How can a small protein grip a surface crowded with charged side chains? Arginine, lysine and aspartate are comfortable in water, and a binder must repay them for any water it displaces. This site, on a DUF3445 domain-containing protein from Pseudomonadota, mixes such residues with a few nonpolar ones across a helix and its neighboring loops and strand.

The target sequence: MHAHICTVVEILHKALPDDLRATNPLPGMRPLADDQWLRVDDAYPAQMSYRRKLLRRRRDEVLWQSDVALEAIAELSDRVCEKLPSLGFSITSGAIVCPDGEAIERDADGPLAVLGQSIQEDICILQKDGDEHLLSAALLCFPASWTLAEKAGRPLSVIHAPVQGYTVDIAKRVQRMFNAVRPEQPLWRNNMLGYTDPDLFQPRAENDPARQADPVDVAPFVRAERQCILRLPKSDALVFTIHSYVVRAE

The starting binder, a 63-residue minibinder: MKPNLDTLMEYSGSVEEEDDESFSRLMNIYVSGKDVEEELEKDPKLKKFYEKFKEWLKEEDKK

Here is the predicted structure of the unmutated complex.
Amino acid sequence: MHAHICTVVEILHKALPDDLRATNPLPGMRPLADDQWLRVDDAYPAQMSYRRKLLRRRRDEVLWQSDVALEAIAELSDRVCEKLPSLGFSITSGAIVCPDGEAIERDADGPLAVLGQSIQEDICILQKDGDEHLLSAALLCFPASWTLAEKAGRPLSVIHAPVQGYTVDIAKRVQRMFNAVRPEQPLWRNNMLGYTDPDLFQPRAENDPARQADPVDVAPFVRAERQCILRLPKSDALVFTIHSYVVRAE
Amino acid sequence: MKPNLDTLMEYSGSVEEEDDESFSRLMNIYVSGKDVEEELEKDPKLKKFYEKFKEWLKEEDKK
């Protein structure tokens, strides 16, 4: 028995939801008809336990924000808190009471950190600078093979450059679509990749050889992301929410 | 190819900067489910863009 064996973190969903079973080419965005840019599912307790641990122990790896994002963060926090009661949360002026029974004090930390302890979704806030949106704040507890330090304050095109199949042409299409998103019509898409390591927290450097995911049809785990894109009407910020799923292949 | 949201997104890489507003309006017509022909009749600039889009689709069909 090896006393020092690293434990692989394995937090799995029972199944992928039906709307994520199809692979879409980038940028295959669809109107978000059901307003489900936030979800609570079977993995909520385990994922939230892990996210709260990451925020306590590895905060600088999972949370970053620029001062230019403060208005957008506040607006997003209000939007999230308006939606949370429909998902089984109880919201007071002082606390968010989560479906797993945890009470998160709203004033104990910055709003983005409070959201990171409450919802399963990772958050990217992008703000337009010239012709491109730049990442201005992020809560990324579950990055798939990339690091927050490499992406902070960078244009969206640079953020996606090392992703397999993400070309300059696709980046241009994605940026144009982002510019066209309106507050009254959020969009969504999915992404699906195969992994040997089921850990939701995989912050790998851009040039790390382990960064690339395996093909879905040969990997033991399938990792999917449900990505929603919203335009905040007051700040005009673009918000990317990411709900991550890992299931055993088959 | 038929003009729809999916083919508009394929065309988006070829859209000129001067047509950004028309692209945005057409995308939002599709995502909101409004009647395309009715919206084009209201907006000659958008109609002109839509004709560029249809011409691009015809050229892609030849490939």

All structures and binding changes here are a model's predictions, not observations. Each step is compared with the reference, the best design up to that point. Changes always refer to the binder, which meets the target through two helices and the loop between them.

Q: What does M27A, in the second helix, do?

A: It is computed to be strongly unfavorable. Binder M27 lies against target M177 and A180, and with alanine no reliable bound arrangement emerges. The long side chain probably supplies nonpolar contact that a methyl group cannot reach.

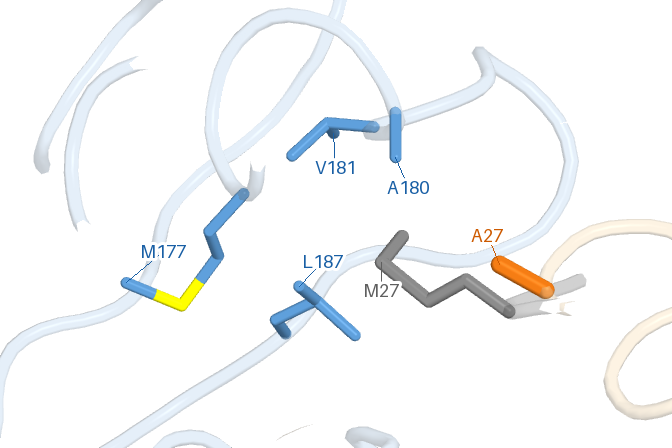
M27A near target M177, A180, V181 and L187, with the old side chain gray, the new one orange and target residues blue. In every panel, a dashed line is a polar contact in that particular model; the text counts only contacts that most of the models share.

Q: How does E16D, in the loop, compare?

A: The modelled interaction is essentially unchanged, and the reference stays. Both acids only graze target R176. A backbone hydrogen bond between binder G13 and target K172 disappears at no evident cost.

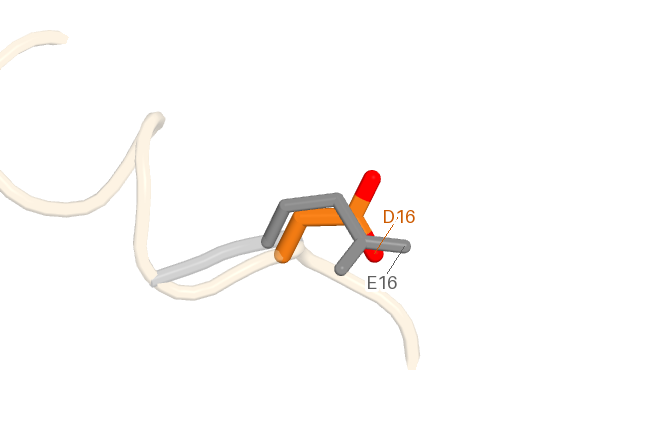
E16D, with no target residue close enough to be drawn.

Q: What about L5V, in the first helix?

A: It underperforms badly in silico. Binder L5 only brushes target M29, yet the valine variant has no dependable pose. So slight a contact does not explain this, although valine's branching near the backbone may unsettle the helix.

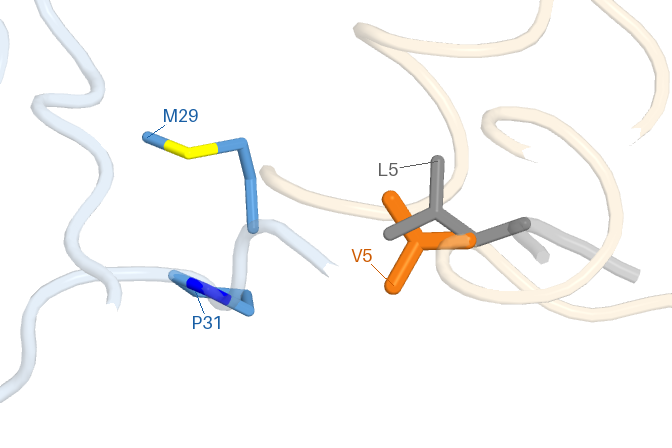
L5V beside target M29 and P31.

Q: What happens with E10Q, also in the first helix?

A: It is computed to be about neutral and is not kept. Binder E10 has marginal contact with target R173, while glutamine makes a backbone hydrogen bond with it. The negative charge seems dispensable here.

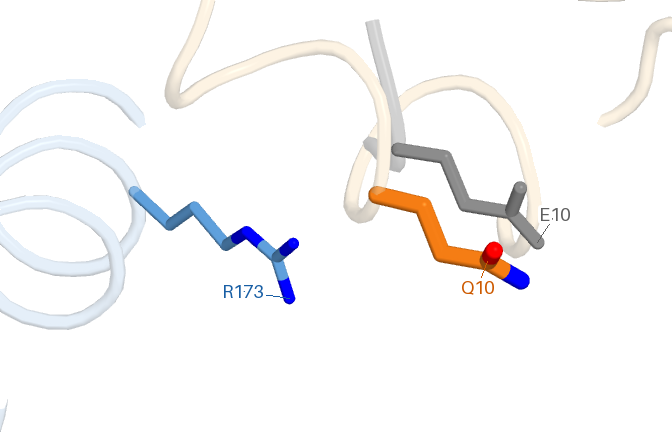
E10Q beside target R173.

Q: And E10G, at the same position?

A: The modelled interaction gets much weaker. Light contact with target R173 gives way to a complex that cannot be placed with confidence. Since glutamine is tolerated, the likelier cause is glycine's flexibility, which destabilizes helices.

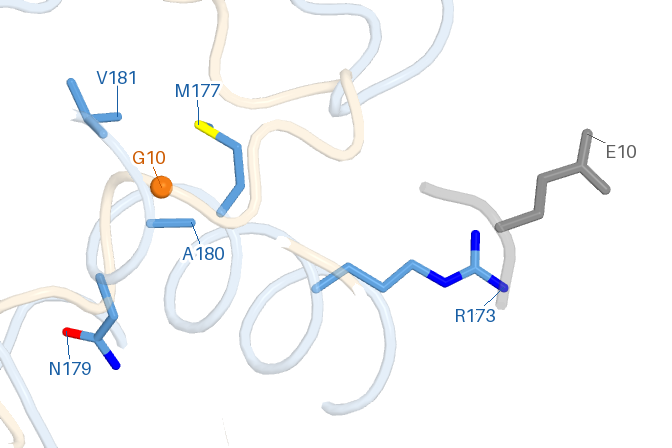
E10G laid onto the earlier design's pose, with target R173, M177, N179, A180 and V181.

Q: What does V15F do in the loop?

A: It outperforms the reference by a wide margin in silico and replaces it. Both residues rest against target R176 and share a backbone hydrogen bond with it. An aromatic ring plausibly covers the arginine better, offering a broad face to its flat, positive tip. The bond from binder G13 to target K172 is lost.

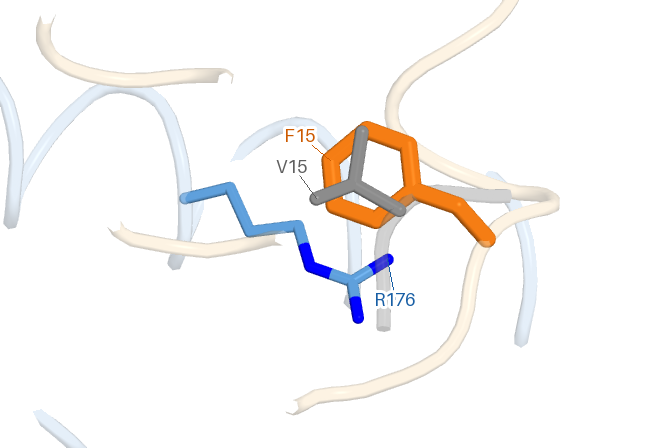
V15F beside target R176.

Q: How does D6N/S12T/E17K, spanning both helices, fare?

A: The combination is computed to be very unfavorable, with no trustworthy pose. In the reference, binder D6 skims target L26 and G28, binder S12 contacts target R173 and has a backbone hydrogen bond with target R176, and binder E17 sits near the like-charged target D131. Lysine might relieve that repulsion, but the set also makes the binder more positive against an arginine-rich site. No single change can be blamed.

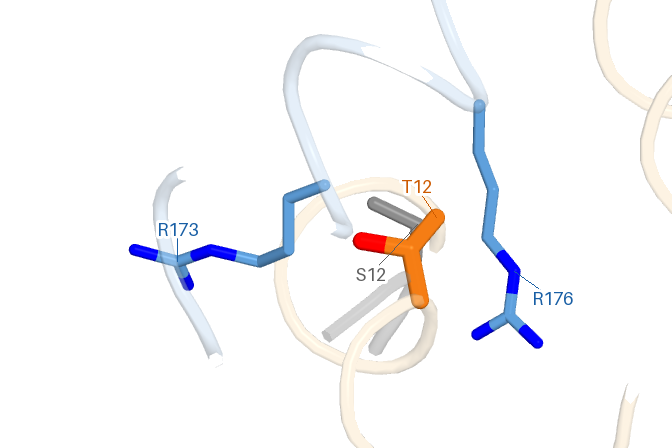
S12T beside target R173 and R176.

Q: What comes of V31I, in the second helix?

A: The modelled interaction weakens sharply. Isoleucine retains valine's contacts with target Q185 and L187 and adds target P31. The contacts alone do not account for the loss, though the extra carbon may crowd a snug spot.

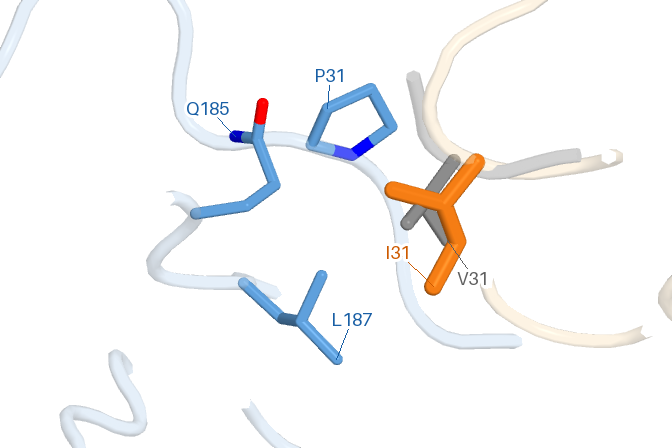
V31I among target P31, Q185 and L187.

Q: What is the effect of D20N, in the same helix?

A: It underperforms severely in silico. Binder D20 forms a salt bridge with target R176, whereas asparagine holds no lasting contact and the binder shifts. The two side chains are nearly the same size, which suggests that the charge anchors the pose.

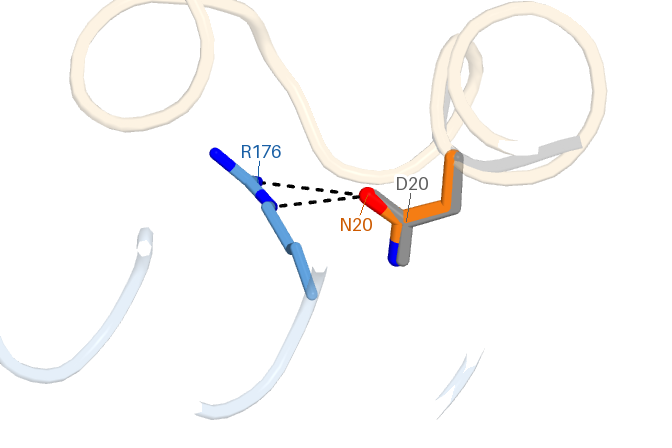
D20N beside target R176.

Q: How about S12A, in the first helix?

A: It is computed to be favorable and joins V15F in the reference. Alanine preserves the contact with target R173 and the backbone hydrogen bond with target R176. The hydroxyl appears unnecessary, and the gain may come from alanine's preference for helices.

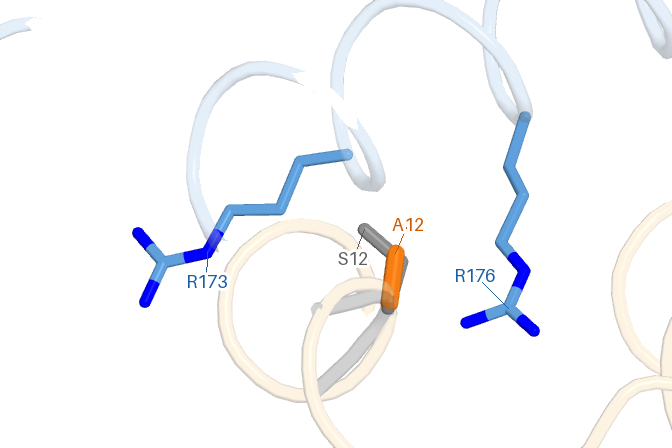
S12A beside target R173 and R176.

Q: What follows from E16P/D20N/V31I?

A: The modelled interaction becomes far weaker. The binder moves, and its P16 loses the faint touch glutamate had on target R176. Binder N20 meets target R30 in place of the R176 salt bridge, while binder I31 leaves target Q185 and L187 for R173 and M177. Binder E17 also leaves target D131. D20N and V31I each underperform alone, so this says little about proline.

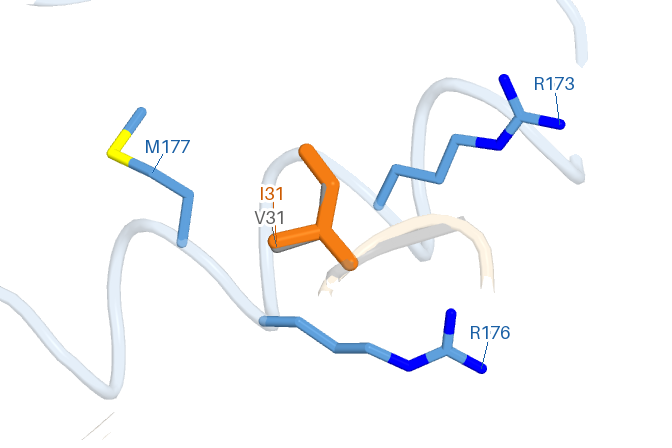
V31I with the old binder laid onto the new pose, near target R173, R176 and M177.

Q: What does S14Y do in the loop?

A: It underperforms in silico. Serine hardly reaches target R176, and tyrosine settles against target D169 instead. Covering an aspartate with a ring may cost more in lost water than the contact returns.

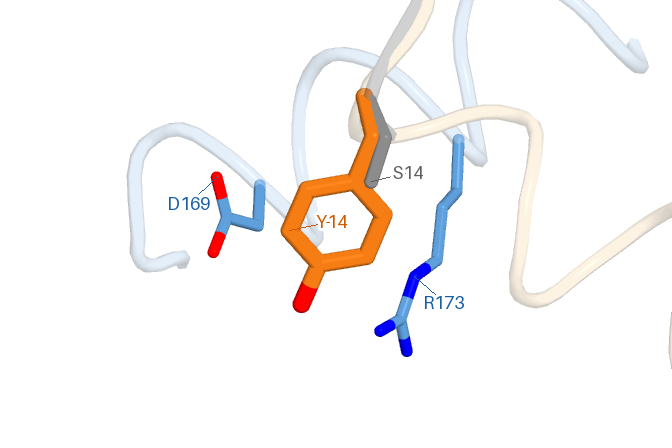
S14Y near target D169 and R173.

Q: How does E16D/D20E/N28I compare?

A: It is computed to be highly unfavorable, leaving no credible pose. In the reference, binder E16 grazes target R176 and binder D20 forms the salt bridge with it. Binder N28 lies against target R182 and hydrogen-bonds to the backbone of target A180, a bond that isoleucine's side chain cannot make. E16D alone is neutral on an earlier reference, so suspicion falls on the longer acid, the missing amide, or both.

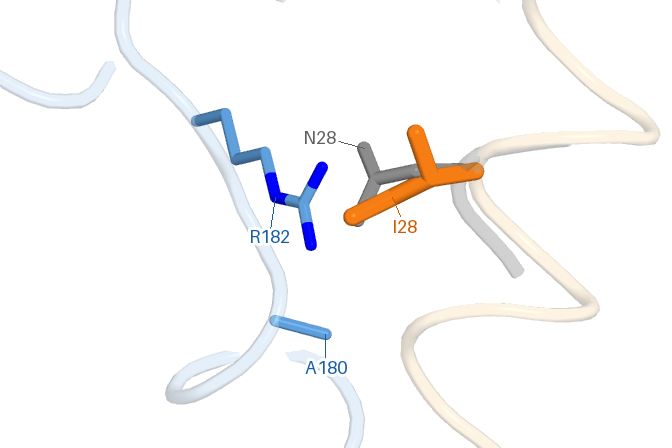
N28I laid onto the earlier design's pose, with target A180 and R182.

Q: What happens with F15Q, in the loop?

A: The modelled interaction is greatly weakened. Glutamine keeps the backbone hydrogen bond with target R176 but loses the ring's packing, which is probably the main cost. Nearby, binder A12 loses contact with target R173, binder E10 trades a backbone hydrogen bond with that arginine for packing, and binder E17 moves away from target D131.

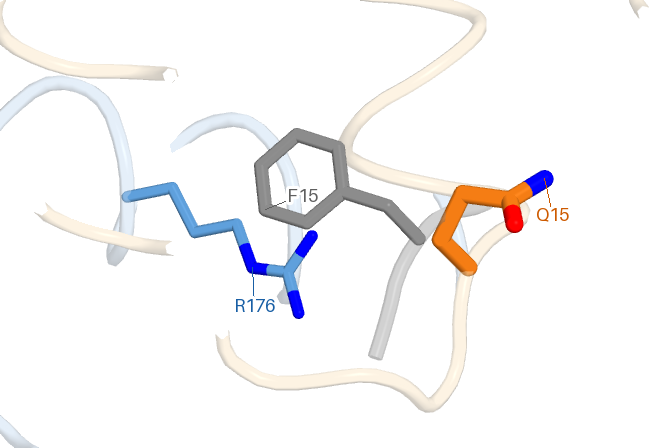
F15Q beside target R176.

Q: What about G13A/E16P/M27F?

A: The set outperforms the reference in silico, and all three changes are carried forward. Where glycine has only glancing contacts, binder A13 rests on target D169 and R173. Binder P16, like the glutamate, scarcely meets target R176. Binder F27 keeps target M177 and A180 and extends to L187, while binder M9 gains contact with target R173. A stiffer backbone and fuller nonpolar coverage may both help, but their shares cannot be separated.

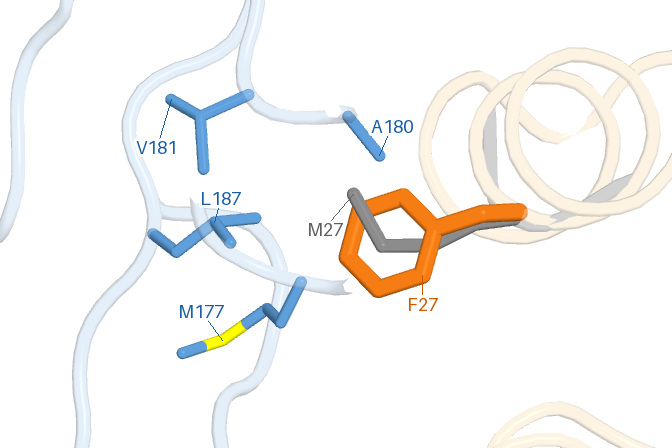
M27F among target M177, A180, V181 and L187.

Q: What is the effect of F15Y?

A: It performs about the same in silico, so phenylalanine stays. Tyrosine retains the packing and backbone hydrogen bond with target R176 and adds another hydrogen bond to it. Binder S24 gains a hydrogen bond to target R182, while binder E10 loses its backbone bond with target R173. The shared ring seems to matter more than the hydroxyl.

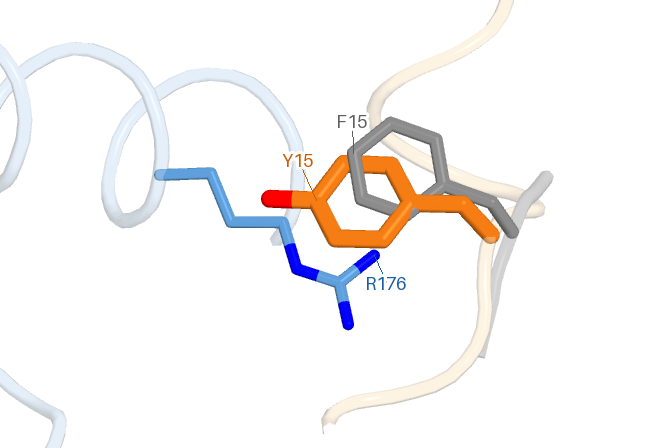
F15Y beside target R176.

Q: How does L5F/E17L/V31T fare?

A: It is computed to be unfavorable. Binder F5 merely brushes target M29, as leucine does. Binder L17 removes the like charge near target D131 and just reaches target R176. Binder T31 exchanges target Q185 and L187 for P31. Losing valine's nonpolar fit is a plausible cause, but it is not isolated.

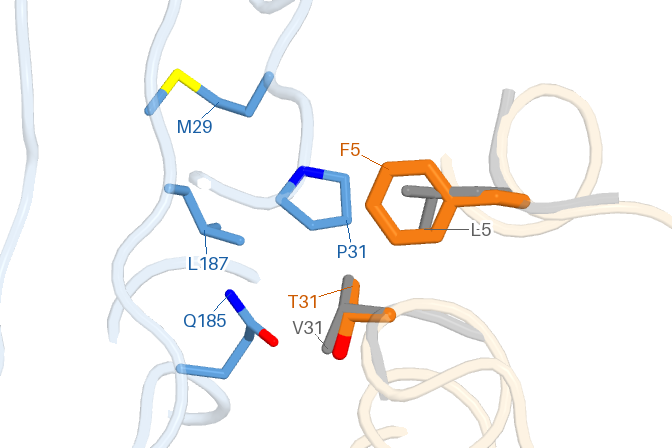
V31T and L5F with target M29, P31, Q185 and L187.

Q: What comes of D6E/A13E/F15M?

A: The modelled interaction weakens greatly. In this reference, binder D6 has a salt bridge with target R30, which glutamate fails to keep. Binder E13 retains target D169 and R173, adds I170 and forms a salt bridge with R173, but also brings an acid up to D169. Binder M15 keeps the packing and backbone bond with target R176 without a ring, and binder E10 loses its backbone bond with target R173. Any of the three changes could contribute.

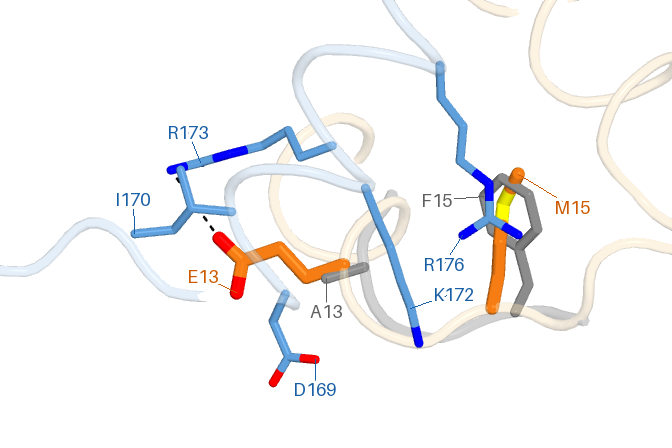
A13E and F15M with target D169, I170, K172, R173 and R176.

The best design overall carries S12A/G13A/V15F/E16P/M27F. It far outperforms the start in silico, and its interface is predicted with confidence.

Its sequence: MKPNLDTLMEYAASFPEEDDESFSRLFNIYVSGKDVEEELEKDPKLKKFYEKFKEWLKEEDKK

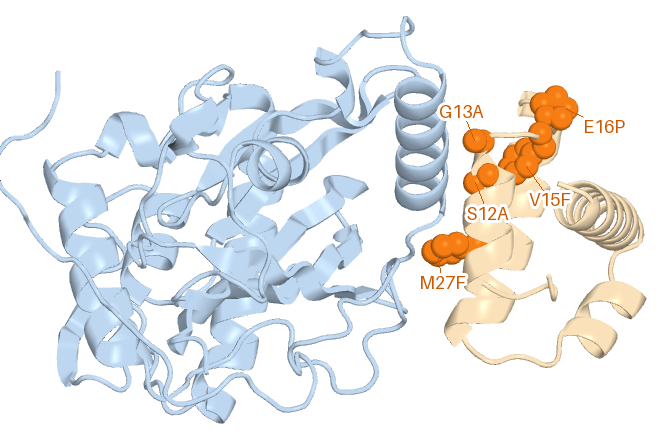
The final complex, with the target pale blue, the binder pale orange and the side chains that differ from the start as orange spheres.

The predictions favor a binder that surrounds target R176, with an aromatic ring at binder position 15, aspartate at 20, packing from F23 and backbone hydrogen bonds at 12 and 15. Along the first helix, they favor alanine at 12. The best design also has binder A13 against target R173, M9 against target R173 and M177, and D6 paired with target R30, though none of these is tested alone.

In the second helix, the predictions favor a large nonpolar side chain at binder position 27, over target M177 and A180, and valine at 31, against target Q185 and L187. Binder N28 supplies an amide for the backbone of target A180. They disfavor shrinking position 27, enlarging 31, neutralizing 20, and placing glutamine at 15, tyrosine at 14, glycine at 10 or valine at 5. An added contact does not by itself strengthen predicted binding at this site.